# A nanobody against Paracoccus PqqD

The nanobody covered a mostly helical face of PqqD, the pyrroloquinoline quinone biosynthesis peptide chaperone from Paracoccus. This face was a hydrophobic patch rimmed by acidic side chains, with a short strand and a pair of arginines to one side.

Target sequence: MTDAQTLKLDPHAVPWLPRGVRLAEDKVRGMRVLLGPERAMQLDEVGDAILTSLDGRRSVAQIAGDLGARFGAPPAEVLPDVSEFLSGLIERRLVFTTPDKPWT

Starting nanobody: DVQLVESGGGLVQPGGSLRLSCAASGFRSSIAEMSWFRQAPGKEREFIGAILGLFSLKYYAVSEKGRFTISRDNSKNTLYLQMNSLRPEDTAVYYCAAKEYEFDYSDDPEPVYWGQGTLVTVSS

The two are predicted to dock like this:
């Protein structure tokens, strides 16, 4: 079965946080946030785990597999969810991939 | 224009079951969380449970474990609440709530969106 048409991101791409984008603690609200130059995003437990997994070495598929095991999550939902989450951040230039591939 | 529309409420006898639906539309970003709340007359609004957009992780209020089940459809835009073994104290207006991932840096608070509610009456 090919899931390529349902995935928003190449599962073999390697995602990473570009310069000027970082994970941080919002001590006032007691939550984790993703900080970019002009954007900030509040993170839930899973979003924080996805972004913490961006090490510049693992592919989207590898990250999804590791997180699926960690959270006991249904495999059929994990890769598409990670892919969609990251693609939204790529559109906003908060995440880059290697290779840098057009997603339109 | 964000909308949450609850349905499925009505009159049911004690011990009965109801399934509530909440249809979400008009969101610009992926929905980060959808939740059910209820408010009985003269009481504060009470959390029932939630489902995360990511990995469909579910959370329930401790008091509601075992009788109520949250789920959603494959599109992730329709939230369900299955209520079993209903009791008169479950009589309340049931509300759907949702929030998006906040991607914009802003001083303005990003809203939690609420539906209009659907009334559930469990007759004694």

All structures and binding effects here came from computation, not measurement. Each mutant was made from the running best and compared with it. Numbering is sequential along each chain rather than by an antibody scheme, and every swap is in the binder.

## Arg28Thr and Ser29Asn

Neither Arg28 nor Ser29, both in CDR1, had a steady contact with the target. There was reason to expect that Arg28Thr with Ser29Asn made binding stronger, and this mutant became the running best. Thr28 still had no steady partner and Asn29 only grazed target Arg92, so the contacts did not explain the gain.

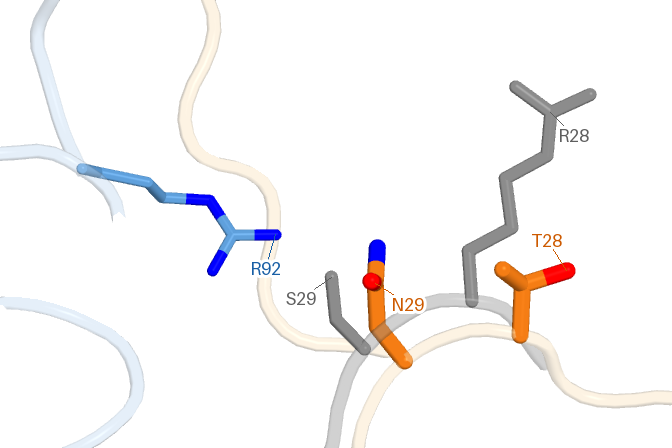
Arg28Thr and Ser29Asn with target Arg92, showing old side chains in gray, new ones in orange and target residues in blue. Dashes in these pictures mark polar contacts in a single prediction; some don't hold up in repeat predictions, and the text doesn't count them.

## Phe55Leu

Phe55 in CDR2 nestled among target Val46, Ile50, Leu67, Phe71, Val78, Asp81 and Val82, and its backbone hydrogen-bonded to Asp81. After Phe55Leu, the binder was predicted to show a large loss in affinity relative to the running best. It could not be placed reliably on the target. Leucine is also hydrophobic, but probably could not fill the space left by the ring.

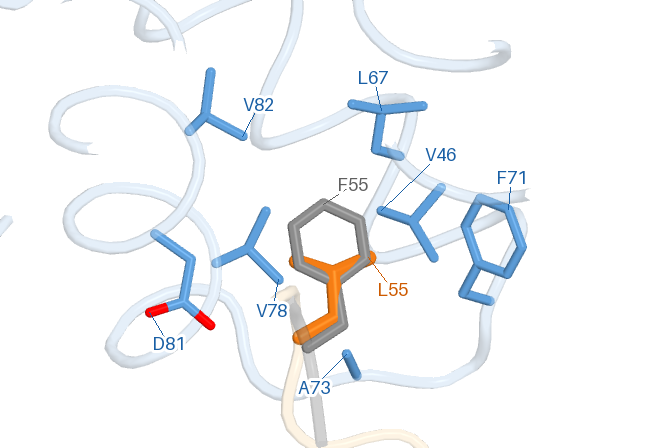
Phe55Leu with target Val46, Leu67, Phe71, Val78 and Val82.

## Tyr101Trp and Tyr105Asp

In CDR3, Tyr101 lay against target Met41 and Phe85 and hydrogen-bonded to Asp44, while Tyr105 rested on target Ala40. Modelled binding after Tyr101Trp and Tyr105Asp was far worse than that of the running best. No dependable complex emerged. The larger ring, the added negative charge or both could have been responsible.

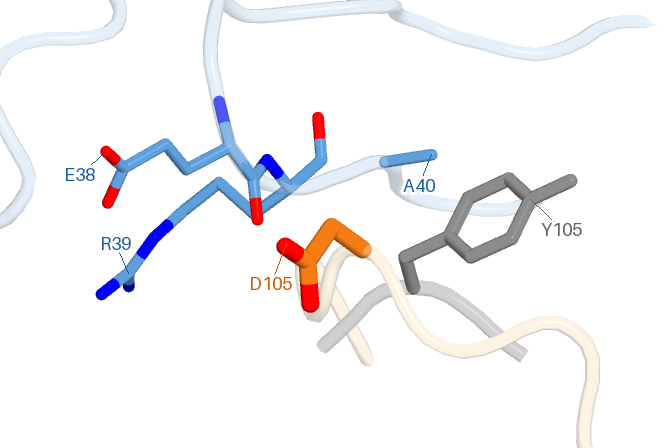
Tyr105Asp laid onto the earlier design's pose, with target Glu38, Arg39 and Ala40.

## Leu54Trp

Leu54 in CDR2 touched target Val46, Ile50, Asp81 and Phe85. The computed effect of Leu54Trp on binding was strongly unfavorable. The mutant's position was too uncertain to assign contacts, but the indole was plausibly too bulky for a space between helices that accommodated leucine.

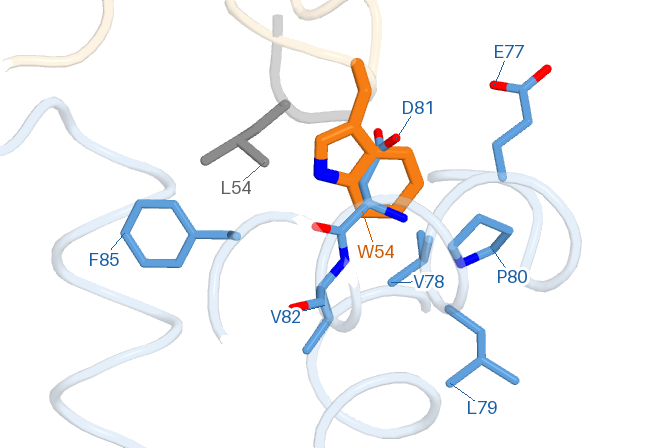
Leu54Trp laid onto the earlier design's pose, with target Val78, Asp81, Val82 and Phe85.

## Asn29Gly and Phe55Ile

Asn29 only brushed target Arg92, whereas Phe55 occupied the hydrophobic patch around target Val46 and Phe71. Prediction placed Asn29Gly with Phe55Ile far below the running best, without a reliable binding geometry. Loss of the ring was the likelier cause, given Phe55Leu, although a more flexible CDR1 may have contributed.

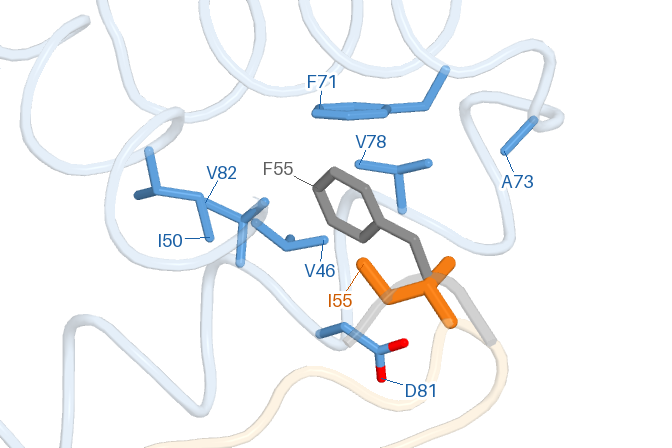
Phe55Ile with target Val46, Ile50, Phe71, Val78 and Val82.

## Ile31Val and Phe103Leu

Ile31 in CDR1 had no lasting target contact, and Phe103 in CDR3 leaned on target Met41, Leu89 and Arg92. When it came to Ile31Val with Phe103Leu, predicted binding got much worse. The new contacts could not be established. Leucine may have covered less surface than the ring, or valine may have supported CDR1 less well.

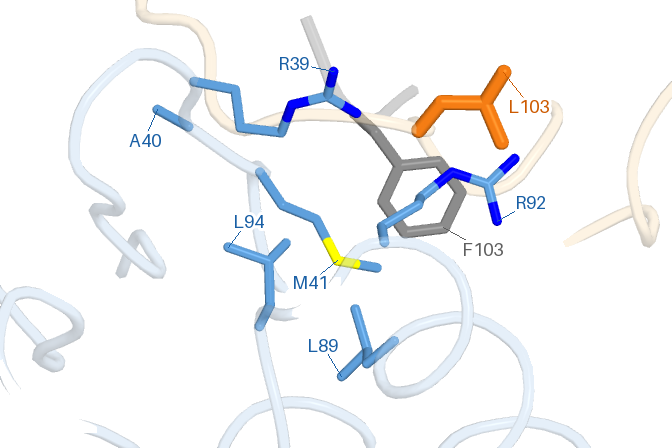
Phe103Leu laid onto the earlier design's pose, with target Met41, Leu89 and Arg92.

## Ile31Leu and Tyr105Ser

This mutant again changed Ile31, which lacked a steady target partner, along with Tyr105, which lay on target Ala40. There was reason to expect that Ile31Leu with Tyr105Ser made binding far weaker. No trustworthy arrangement of the two chains was found, leaving open whether altered packing within the binder or the missing ring mattered more.

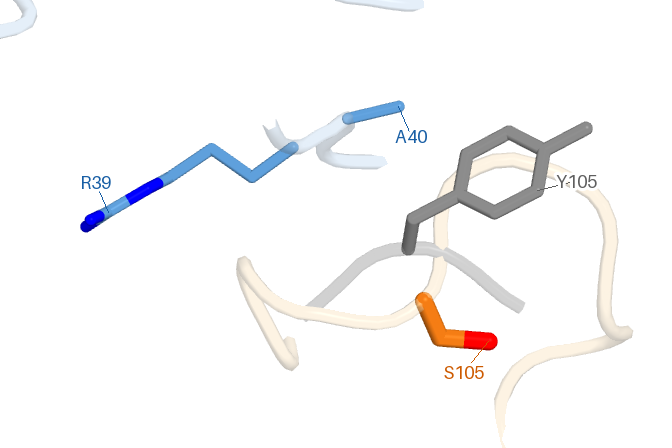
Tyr105Ser with target Arg39 and Ala40.

## Asp104Phe

Asp104 in CDR3 made only glancing contact with target Arg39 and Ala40 in the running best. After Asp104Phe, the binder was expected to show a steep loss in affinity. Its placement became uncertain, and the light original contacts hardly explained so large an effect. A bulky nonpolar ring may have suited this polar spot or the loop's shape poorly.

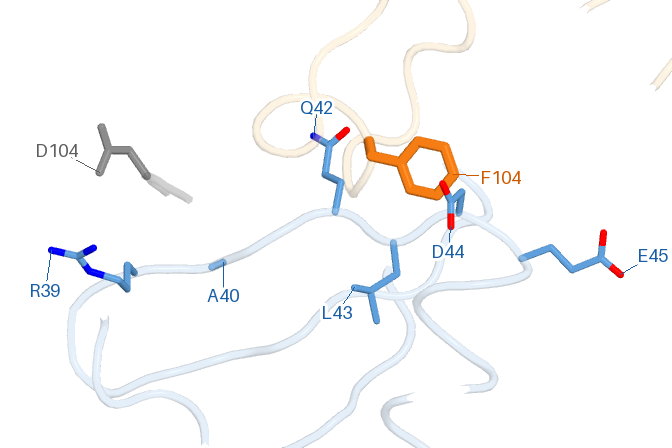
Asp104Phe laid onto the earlier design's pose, with target Arg39, Ala40, Gln42 and Asp44.

## Leu57Glu

Leu57 in CDR2 sat against target Val46 and Phe71. Computed binding after Leu57Glu was worse than that of the running best. Glu57 only skimmed those residues, and a backbone hydrogen bond between binder Ser106 and target Arg29 disappeared. A carboxylate was probably a poor cover for hydrophobic surface, especially near target Glu45.

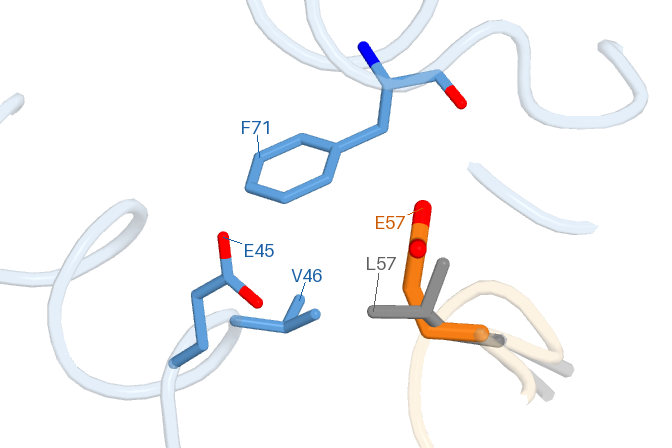
Leu57Glu with target Glu45, Val46 and Phe71.

## Gly53Lys

Gly53 in CDR2 scarcely reached target Asp81. The predicted effect of Gly53Lys on binding was strongly favorable, and the mutant became the running best, retaining Thr28 and Asn29.

Lys53 formed salt bridges with target Asp81 and Glu84, and binder Leu57 gained contact with target Glu45. Elsewhere, the binder lost the Ser30 hydrogen bond to target Glu84, the Leu54 contact with target Ile50 and the Lys76 salt bridge to target Asp81. A long, positive side chain reaching two carboxylates a helical turn apart apparently outweighed those losses.

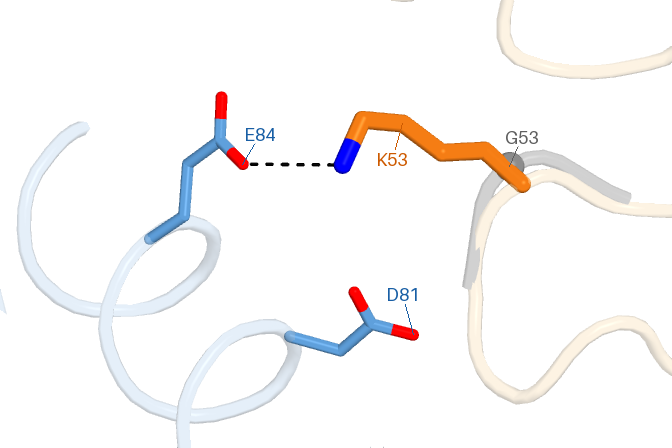
Gly53Lys with target Asp81 and Glu84.

## Leu57Gly and Asp107Pro

Leu57 now touched target Glu45, Val46 and Phe71, while Asp107 in CDR3 had no steady target contact. Modelling put Leu57Gly with Asp107Pro far below the running best and gave no credible complex. Losing hydrophobic cover would fit the Leu57Glu result, but proline could also have distorted CDR3.

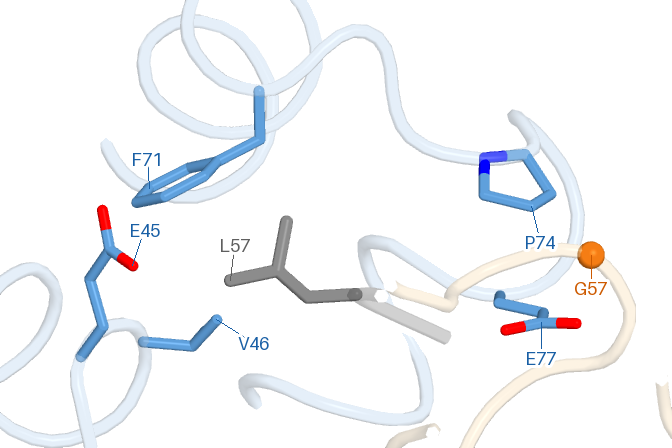
Leu57Gly laid onto the earlier design's pose, with target Glu45, Val46 and Phe71.

## Asp104Gln and Asp107Gln

In the running best, Asp104 formed a salt bridge with target Arg92, and Asp107 had no regular partner. With Asp104Gln and Asp107Gln, predicted binding stayed about where it was, and the swaps were not kept.

Gln104 hydrogen-bonded to target Ala40, backbone to backbone, and Gln107 made a backbone hydrogen bond with target Arg29. Binder Leu54 regained target Ile50, while binder Tyr105 lost its packing against target Ala40. These changes may have cancelled out, and the salt bridge seemed dispensable in this combination.

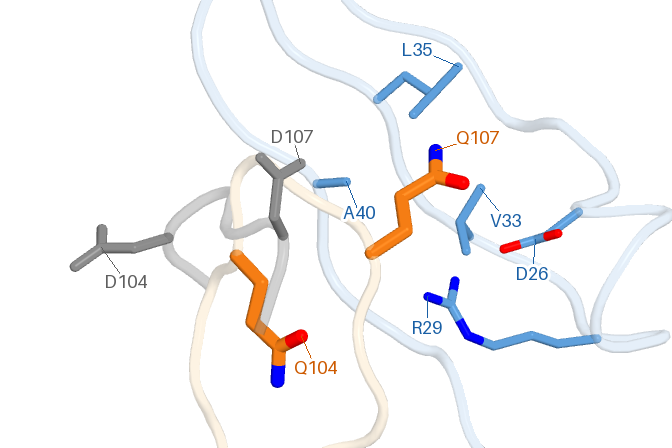
Asp104Gln and Asp107Gln with target Arg29 and Ala40, the old binder laid onto the new pose.

## Ser56Val

Ser56 in CDR2 hydrogen-bonded to target Glu77. There was reason to expect that Ser56Val made binding much weaker. The mutant had no well-defined position on the target. Valine lacks a hydroxyl, so it probably left the carboxylate without this partner, and its branched side chain may have crowded the loop.

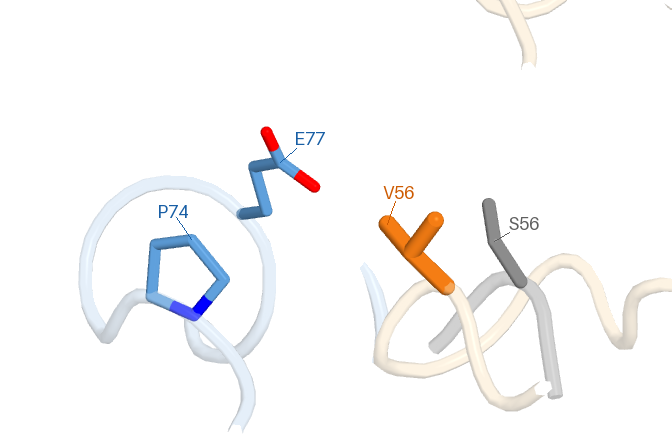
Ser56Val with target Pro74 and Glu77.

## Tyr101Trp

Tyr101 lay against target Met41 and Phe85. After Tyr101Trp alone, the binder showed rough parity in predicted affinity with the running best, which kept its tyrosine. Trp101 touched the same residues, suggesting that either ring could serve. This cast suspicion on Tyr105Asp in the earlier pairing, although that mutant also lacked Lys53.

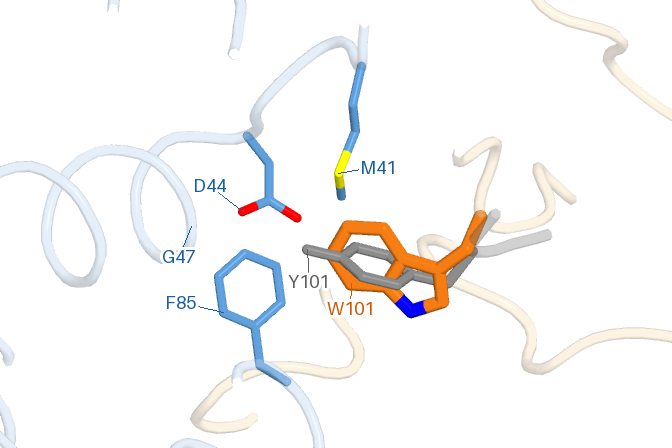
Tyr101Trp with target Met41, Asp44, Gly47 and Phe85.

## Tyr105Ser

Tyr105 rested on target Arg39 and Ala40. Modelled binding after Tyr105Ser alone was about on par with that of the running best, and the swap was not carried forward. Ser105 only brushed both residues, so the ring seemed to add little. The earlier loss with Ile31Leu may therefore have come from position 31, unless Lys53 had since made the binder more tolerant.

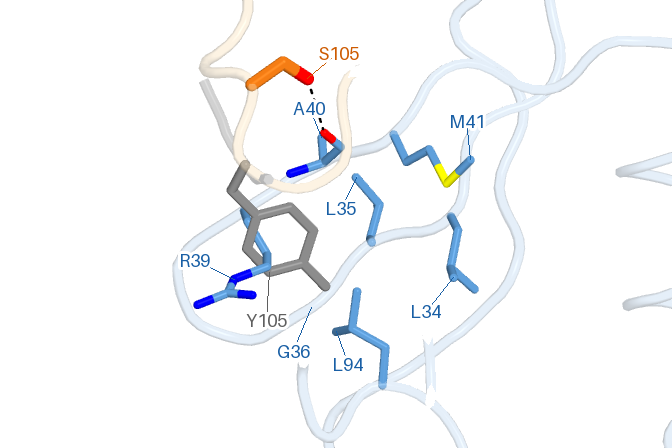
Tyr105Ser with target Arg39, Ala40 and Met41.

## Phe55Asp and Asp104Gly

Phe55 was surrounded by target Val46, Leu67, Phe71, Ala73, Val78, Asp81 and Val82, and Asp104 paired with target Arg92. The computed effect of Phe55Asp with Asp104Gly was strongly unfavorable, and no contacts could be read with confidence. A carboxylate in a hydrophobic pocket beside target Asp81 was probably costly, though glycine's share could not be separated.

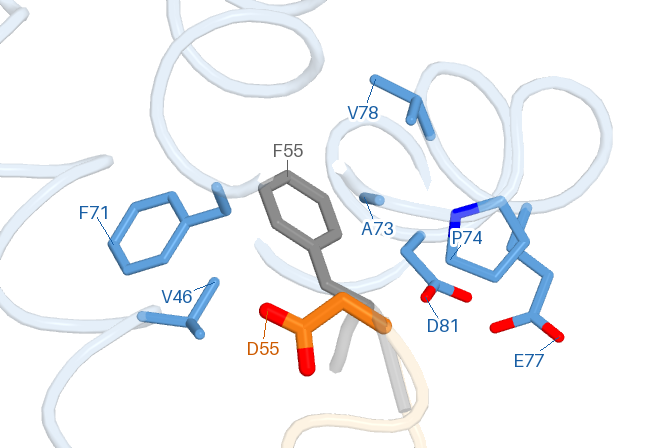
Phe55Asp laid onto the earlier design's pose, with target Val46, Phe71, Val78 and Asp81.

## Phe55Ala

Phe55 occupied the same pocket, with its backbone hydrogen-bonded to target Asp81. Prediction placed Phe55Ala far below the running best, with no convincing bound position. Alanine keeps the backbone groups and adds no charge, so the loss most likely reflected the missing ring, in line with the leucine, isoleucine and aspartate mutants.

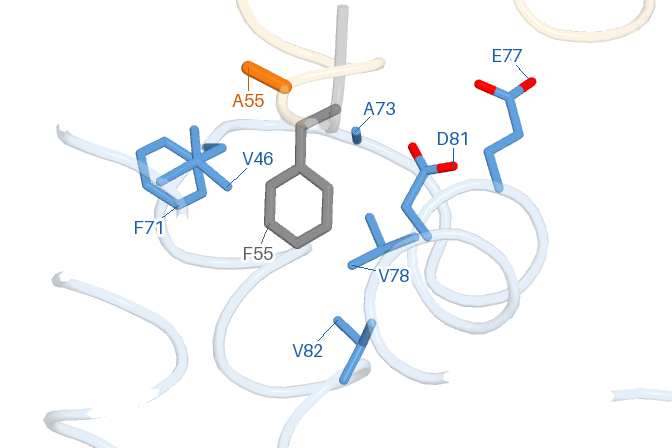
Phe55Ala with target Val46, Phe71, Ala73, Val78 and Val82.

## Arg28Thr, Ser29Asn and Gly53Lys together

The best design overall carried these three swaps. It was predicted to bind far better than the starting nanobody, with moderate confidence in the modelled interface.

Final sequence: DVQLVESGGGLVQPGGSLRLSCAASGFTNSIAEMSWFRQAPGKEREFIGAILKLFSLKYYAVSEKGRFTISRDNSKNTLYLQMNSLRPEDTAVYYCAAKEYEFDYSDDPEPVYWGQGTLVTVSS

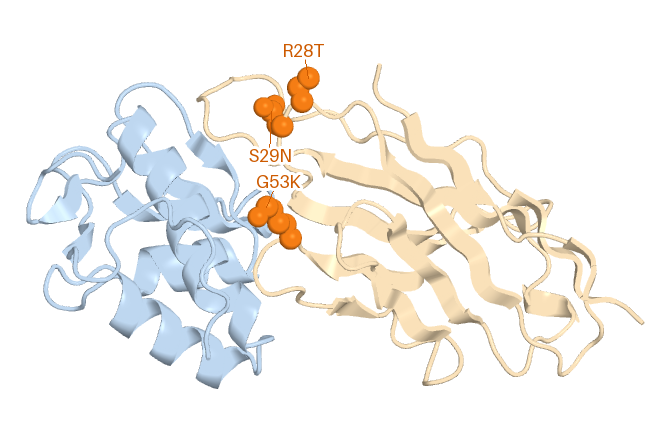
The whole final complex, with the target in pale blue, the binder in pale orange and the Arg28Thr, Ser29Asn and Gly53Lys side chains as orange spheres.

The predictions favored a binder whose CDR2 filled the target's hydrophobic patch and paired with its acidic rim. For the patch, that meant phenylalanine at binder position 55, flanked by leucines at 54 and 57. For the rim, it meant lysine at 53, reaching target Asp81 and Glu84, and a small hydrogen-bond donor at 56, facing target Glu77.

CDR3 appeared more forgiving once Lys53 was present. Position 101 accepted tyrosine or tryptophan, 105 accepted tyrosine or serine, and 104 and 107 together accepted glutamine. Binder Phe103 and Ile31 seemed worth keeping, and aspartate at 105 worth avoiding, though that evidence came only from paired swaps. The predictions spoke most clearly against a smaller, nonaromatic residue at 55, tryptophan's bulk at 54, a nonpolar branch at 56, a negative charge at 57 and a large hydrophobic ring at 104.